# Fitting a nanobody to glutaredoxin

The surface we are looking at belongs to glutaredoxin, a small redox protein. It runs from a cysteine-bearing loop, across strands rich in aromatic and aliphatic side chains, to a helix carrying charged ones. A nanobody covers it with its three variable loops, CDR1, CDR2 and CDR3, and part of its framework.

Target sequence: MIEIYGIPKEAYHCYGCISAMKLLDDLGIPYTLKPVFKQVGVDIIPDRDMIEELAGRLNSKSLRFVYPQIFINNEHIGGYKELRAIYDY

Starting nanobody: QVQLVESGGGLVQPGGSLRLSCAASGFTFSIDYFAWFRQAPGKEREGVSWLRSRTGRPTYVDSVKDRFTISRHNANNTVYLQMNMLKPEDTAIYYCAAFVIEPRPDSIVIDFYWGQGTQVTVSS

Backbone model:
């Protein structure tokens, strides 16, 4: 089970987020995107609840993170560079 | 040093109005979103309103829509929450927050800042 805490394209361009999803899509590997932005009305805004969920999983006192943040079977592996090292021979 | 300071809270009767202020100081970078959150006794903190700095576009949760107005003073990082038609259910500590988005070549960093809160009590 692969989970990606990431930035949706509608919010900001995040090369690592896009590339991680494209890598897994090309390989046919399922994953769950956990966007750290949410739609409220006509705007897309930071989702503090999702960011706090990530902080809890990382046992972090800080809410400042680099995105994407990726988990495989509930184990934090890092970002796109680490995902690529696992799957993109 | 980065600081957000809320003011303007107090005790008000149902149907009354209050205006909260949030003064942001010490930021050496642009703030991308301002927000107001609130936490009622025994409840989890919830978002109330957001203001996107780039567009000035306000956003509200349904429970405060048409009663609350978020706004910003042009020349400084001071944000207001005008609260009208106040109800007992609006009783909470109100927190100002700021979100900073830092684009990187291959990633995005998001950071949060928030203040100590200001108490709003709506009681007859």
């Amino acid at each position: 089970m692969i989970e990606i805490y990431g930035i949706p394209k509608e919010a900001y361009h995040c090369y690592g987020c896009i590339s991680a999803m494209k890598l897994l899509d090309d390989l046919g590997i399922p994953y769950t995107l956990k966007p750290v932005f949410k739609q409220v009305g006509v705007d897309i805004i930071p989702d503090r609840d999702m960011i706090e969920e990530l902080a809890g999983r990382l046992n972090s006192k800080s809410l400042r993170f680099v995105y994407p943040q990726i988990f495989i079977n509930n184990e934090h592996i890092g970002g796109y560079k680490e995902l690529r090292a696992i799957y993109d021979y | 040093q980065v600081q957000l300071v809320e003011s303007g809270g107090g005790l008000v009767q149902p149907g009354g109005s209050l205006r909260l202020s949030c003064a942001a100081s010490g930021f050496t970078f642009s703030i991308d979103y301002f927000a107001w959150f609130r936490q009622a006794p025994g409840k989890e903190r919830e978002g109330v309103s957001w203001l996107r700095s780039r567009t000035g576009r306000p956003t509200y949760v349904d429970s405060v829509k048409d009663r609350f107005t978020i706004s910003r003073h042009n020349a400084n990082n001071t944000v207001y929450l005008q609260m009208n038609m106040l109800k007992p259910e609006d009783t909470a500590i109100y927190y100002c927050a700021a979100f900073v988005i830092e684009p990187r070549p291959d990633s995005i960093v998001i950071d949060f800042y928030w203040g100590q809160g200001t108490q709003v009590t709506v009681s007859s």

Every structure and outcome here is a computer prediction, with no laboratory measurement behind it. Residues are numbered sequentially along each chain, not by an antibody scheme. Each mutant is built from, and compared with, the best design so far, which we call the template.

## S107G

Is the S107G mutant worth pursuing? No, it is predicted to bind worse. In CDR3, the binder's S107 only grazes target C14, V66 and Y67, so glycine gives up little directly. Nearby, however, backbone hydrogen bonds disappear between binder D106 and target G16, and between binder I110 and target F65. Glycine's flexibility may loosen a loop that needs to hold its shape.

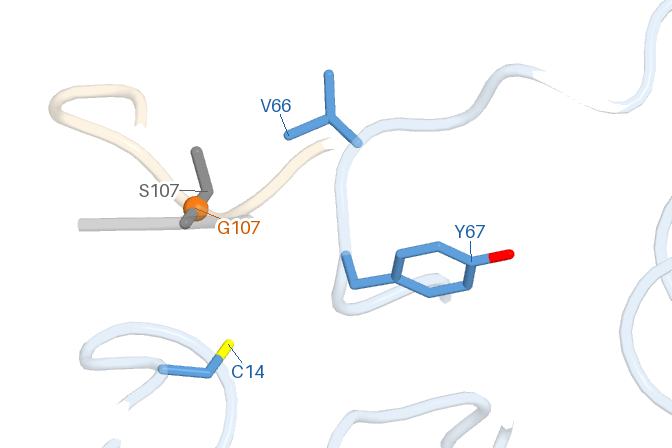
S107G, with the old side chain in gray, the new residue in orange and target C14, V66 and Y67 in blue. These views use one predicted model apiece and draw its polar contacts as dashes; the text follows the consensus of the predictions, so the two can differ.

## R57N

Does R57N impair binding? No, it improves predicted binding, and N57 enters the template. The binder's R57, in CDR2, forms a salt bridge with target D43, while asparagine offers a hydrogen bond. Binder R52 already pairs with that aspartate, so a short, neutral partner may suit the spot better than another long, positive one.

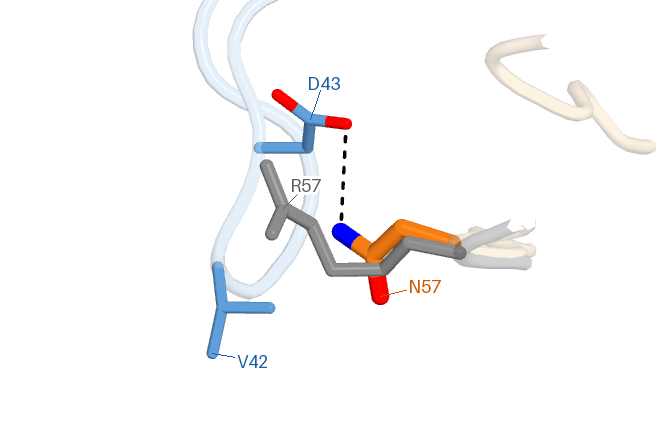
R57N beside target V42 and D43.

## D111S

What does D111S do to binding strength? The computed strength increases, and we carry S111 forward. In CDR3, the binder's D111 lies against target R64 and forms a salt bridge with it. Serine stays against R64 and hydrogen-bonds instead. Since binder E102 also pairs with this arginine, serine may preserve a useful polar contact while avoiding the cost of stripping water from another charge.

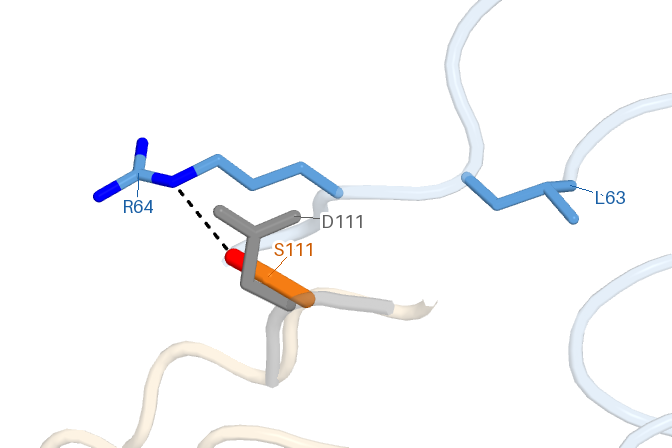
D111S beside target L63 and R64.

## I101F

Is I101F a change worth keeping? No, modelled binding is weaker. The binder's I101, in CDR3, rests on target Y12. Phenylalanine keeps that contact and reaches target F37 and P46, while binder Y33 loses touch with Y12 and binder T59 gains contact with target D43. The contacts alone do not explain the decline, though a rigid ring may fit awkwardly in space shared with Y33.

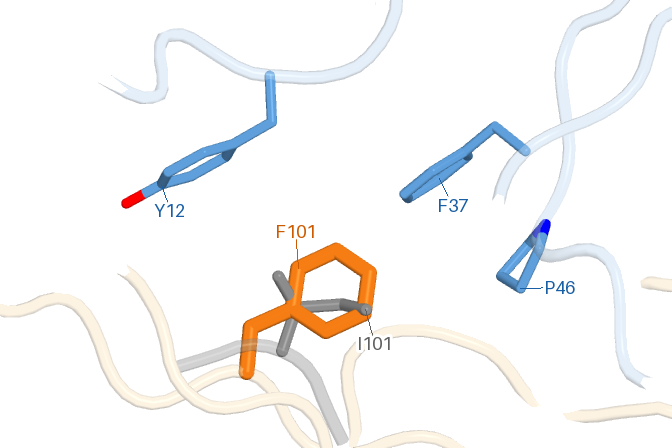
I101F with target Y12, F37 and P46.

## I108F

Does I108F weaken binding? Yes, predicted binding is severely impaired. The binder's I108, in CDR3, nestles against target I7, Y12 and C14, and its backbone hydrogen-bonds to that of target Y67. Phenylalanine retains all of this and adds target H13, while binder Y33 again parts from Y12. So little is lost that the cause is uncertain, but the ring may be too bulky for this niche.

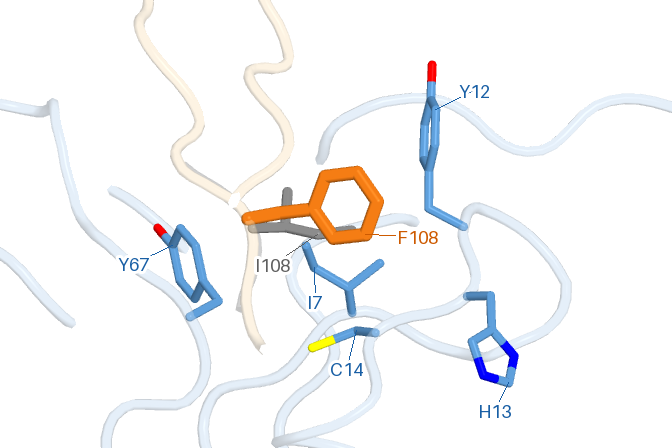
I108F among target I7, Y12, H13, C14 and Y67.

## D32R and I108R

How do D32R and I108R together affect binding strength? It is predicted to fall sharply. In the template, binder D32 in CDR1 just brushes target Y12, whereas I108 occupies the largely nonpolar niche we have just seen. The mutant cannot be placed reliably on the target, so there are no new contacts to read. Forcing a long, charged arginine into that niche is a plausible cause, but we cannot separate the two changes.

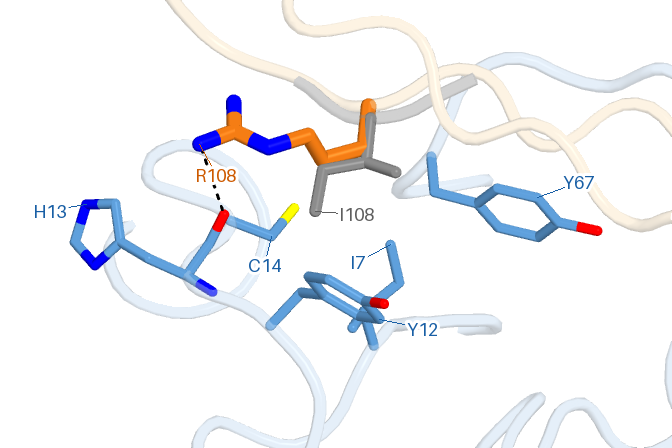
I108R with target I7, Y12, H13, C14 and Y67.

## I110L

Is the I110L mutant worth pursuing? Not for binding, which is predicted to stay about the same, so the template keeps I110. This CDR3 isoleucine sits against target I7, F37 and Y67. Leucine trades I7 and F37 for target V36 and I51, keeping Y67 and the backbone hydrogen bond to target F65. This hydrophobic patch seems to accept either branching pattern.

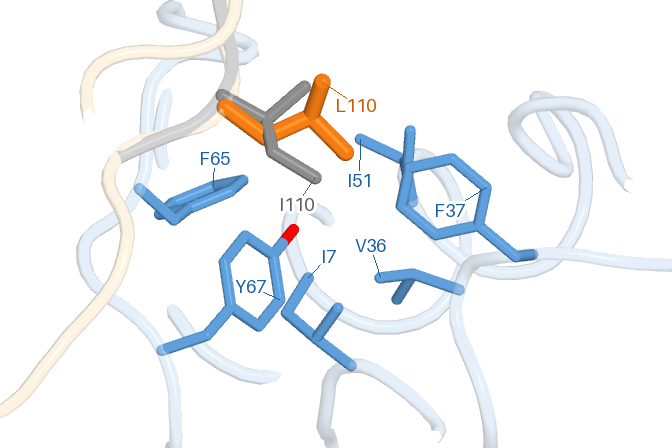
I110L among target I7, V36, F37, I51, F65 and Y67.

## Y33E

Does Y33E impair binding? Yes, and the computed loss is large. The binder's Y33, in CDR1, spreads across target Y12, F37, I45 and P46 and hydrogen-bonds to the backbone of target I44. Glutamate holds on to I45 alone. Binder R52 picks up a hydrogen bond to the I44 backbone, but a carboxylate is probably a poor substitute for a ring over such nonpolar ground.

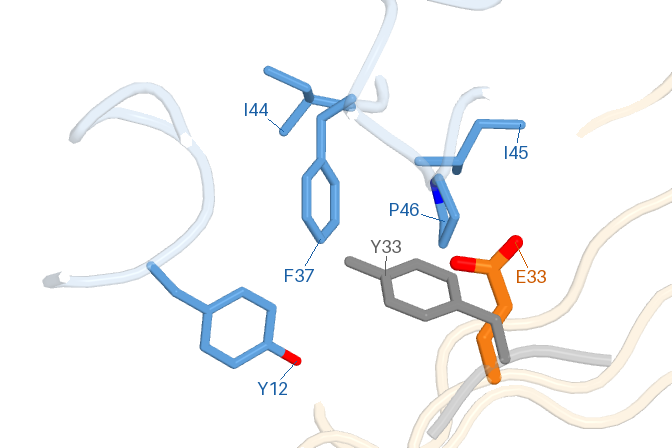
Y33E with target Y12, F37, I44, I45 and P46.

## I101Y

What is the impact of I101Y? Predicted binding strength drops steeply. Tyrosine leaves target Y12, the isoleucine's partner, for target F37 and P46. Meanwhile binder Y33 loses target Y12 and F37, and binder I108 loses target C14 while gaining side contact with Y67. As with phenylalanine, an aromatic ring here seems to compete with its neighbours for room.

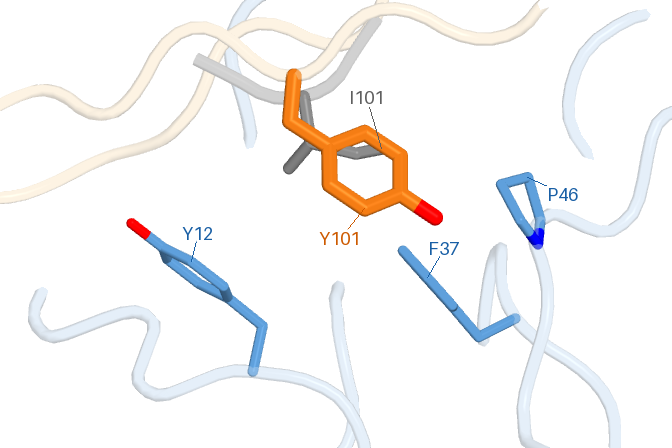
I101Y with target Y12, F37 and P46.

## T59E

Is T59E worth taking further? No, it is expected to bind less well. The binder's T59, in CDR2, touches target V40. Glutamate extends to target G41 and D43 as well, and hydrogen-bonds to the backbone of V42 and D43. Placing a negative charge beside that aspartate may cost more than the added contacts return.

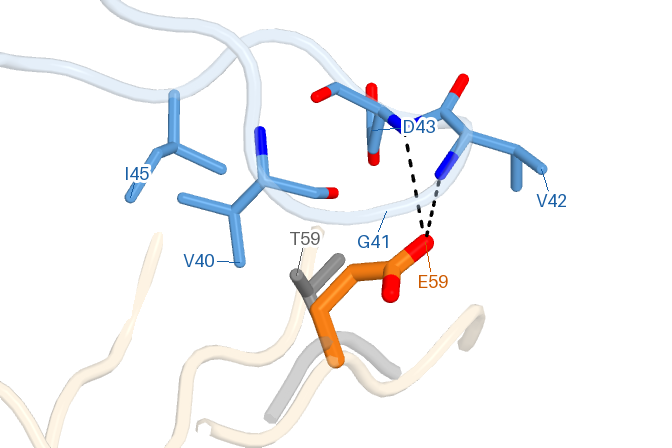
T59E beside target V40, G41, V42, D43 and I45.

## S111L

Does S111L harm binding? Yes, modelled binding is impaired. Leucine still lies against target R64 but cannot make serine's side-chain hydrogen bond, and the salt bridge from binder E102 to R64 also goes. Taken with the earlier aspartate, this suggests that the position prefers something small, polar and uncharged.

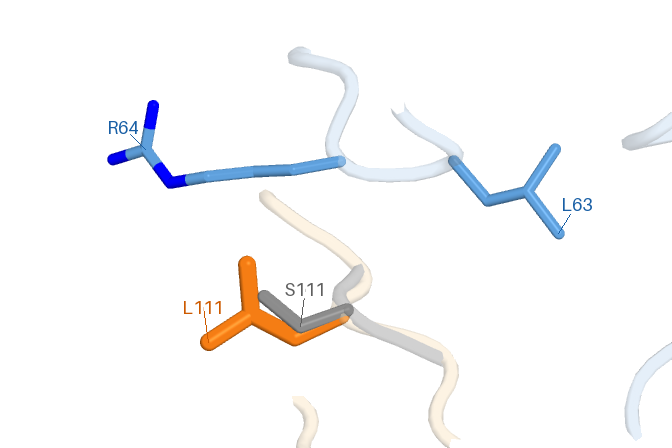
S111L beside target L63 and R64.

## S107D

How does S107D affect binding strength? In the prediction it is essentially unaffected, and S107 stays. Serine's glancing contacts give way to firmer packing on target V66, and binder R104 no longer sits close to the like charge of target R64. Neither shift brings a clear benefit. That aspartate is tolerated where glycine is not fits the idea that this position mainly supports loop shape.

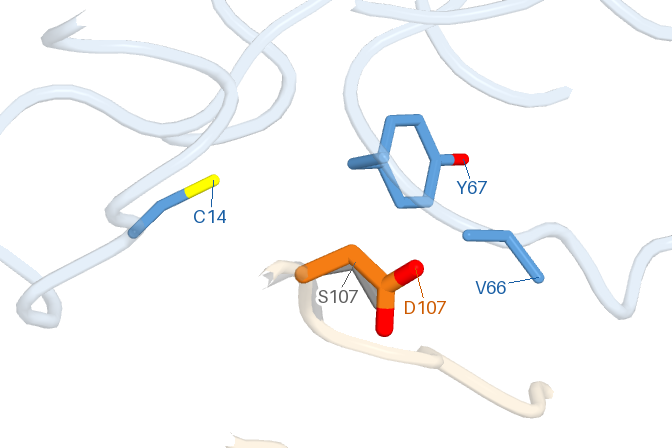
S107D with target C14, V66 and Y67.

## F112D

Is the F112D mutant worth pursuing? No, it is predicted to bind far worse. The binder's F112, in CDR3, leans on target R48 and L63. You might expect aspartate to pair with the arginine, but it touches only L63. In the binder's framework, R45 also loses its salt bridge to target E52, and W114 shifts from target L63 to R48. The ring probably supplies a broad packing surface that a small acid cannot.

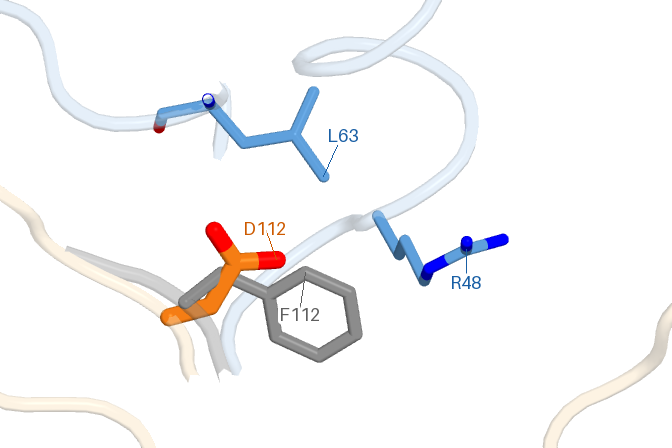
F112D with target R48 and L63.

## F99I and I108V

Do F99I and I108V together impair binding? No, they improve it in the prediction, and both CDR3 changes join the template. Binder I99 meets target P46 as phenylalanine does. Binder V108 keeps isoleucine's contacts with target I7, Y12 and C14, along with the backbone bond to Y67.

Elsewhere, binder R52 and F112 gain hydrogen bonds to the backbones of target I44 and L63, respectively, and binder W114 reaches target R48, although binder Y33 leaves target Y12. Smaller side chains may let the nanobody settle more comfortably, but neither change is tested alone, so neither can claim the credit.

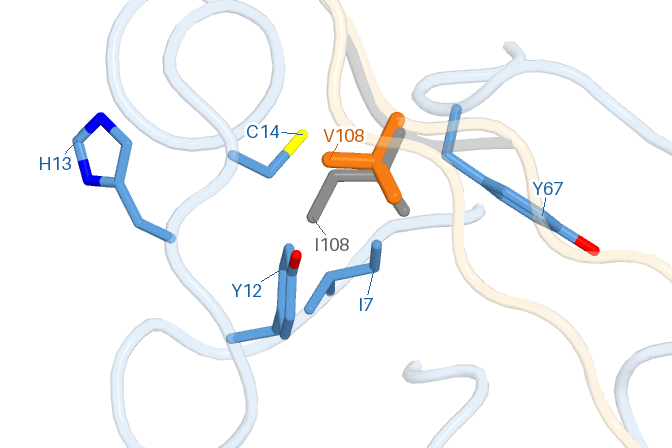
I108V among target I7, Y12, H13, C14 and Y67.

## P103L

What does P103L do to binding strength? The computed strength decreases. The binder's P103, in CDR3, hardly reaches target Y12, whereas leucine presses against it. Yet binder R45 loses both its packing on target R48 and its salt bridge to E52, and binder R52 loses its bond to the target I44 backbone. Proline may restrain the loop in a way that helps seat the whole nanobody.

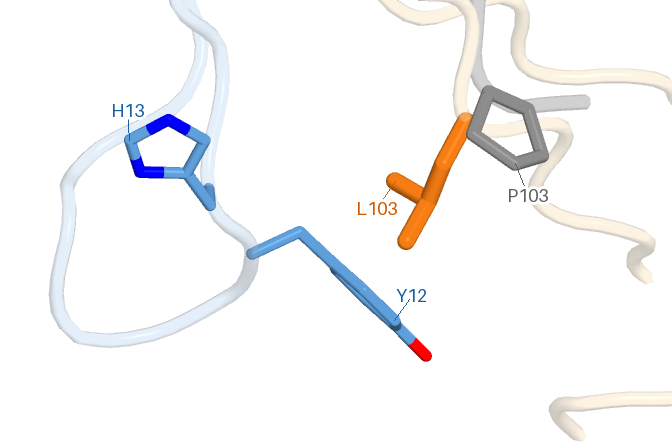
P103L beside target Y12 and H13.

## S111G and F112L

Is the mutant combining S111G and F112L worth pursuing? No, its predicted binding is much weaker. Glycine gives up serine's hydrogen bond to target R64 and only skims that residue, while leucine retains phenylalanine's contacts with target R48 and L63. Farther off, binder Y33 loses target F37 and I45 and its hydrogen bond to I44. A looser CDR3 might shift the binder, though we cannot assign the damage to either change.

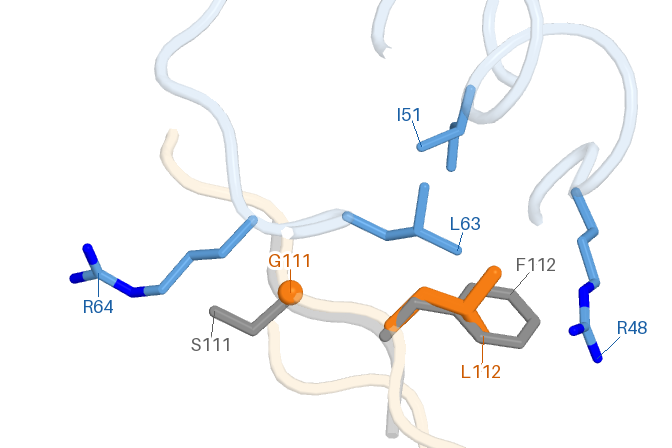
F112L and S111G with target R48, I51, L63 and R64.

## The resulting design

The best design carries R57N, D111S, F99I and I108V, and is predicted to bind far better than the starting nanobody, with a confidently modelled interface.

Final sequence: QVQLVESGGGLVQPGGSLRLSCAASGFTFSIDYFAWFRQAPGKEREGVSWLRSRTGNPTYVDSVKDRFTISRHNANNTVYLQMNMLKPEDTAIYYCAAIVIEPRPDSVVISFYWGQGTQVTVSS

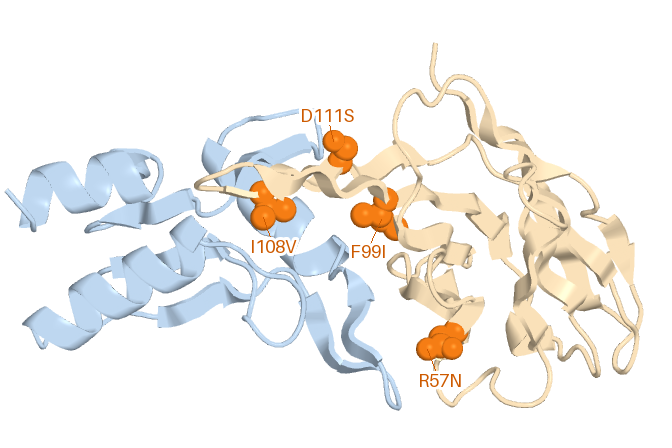
The whole final complex, with the target in pale blue, the binder in pale orange and side chains that differ from the start as orange spheres.

## What does this target want from a binder?

The predictions favor a CDR3 that hydrogen-bonds backbone to backbone with target G16, L63, F65 and Y67 and presents compact hydrophobic side chains. On the binder, that means isoleucine at 101, isoleucine or leucine at 110, and valine at 108 paired with isoleucine at 99. Aromatic rings are favored at binder Y33, over target F37, I45 and P46, and at binder F112, against target R48 and L63.

Near target D43 and R64, which already have charged partners in binder R52 and E102, the predictions favor neutral polar residues: asparagine at binder position 57 and serine at 111. They also favor keeping binder T59 and P103.

They argue against rings at binder positions 101 and 108, acids at 33, 59 and 112, leucine at 103 and 111, and glycine at 107. Arginine at 32 or 108, glycine at 111 and leucine at 112 are suspect too, though seen only in paired changes. On this surface, an added contact is no promise of stronger predicted binding, so ask of each change what it does to the rest of the interface.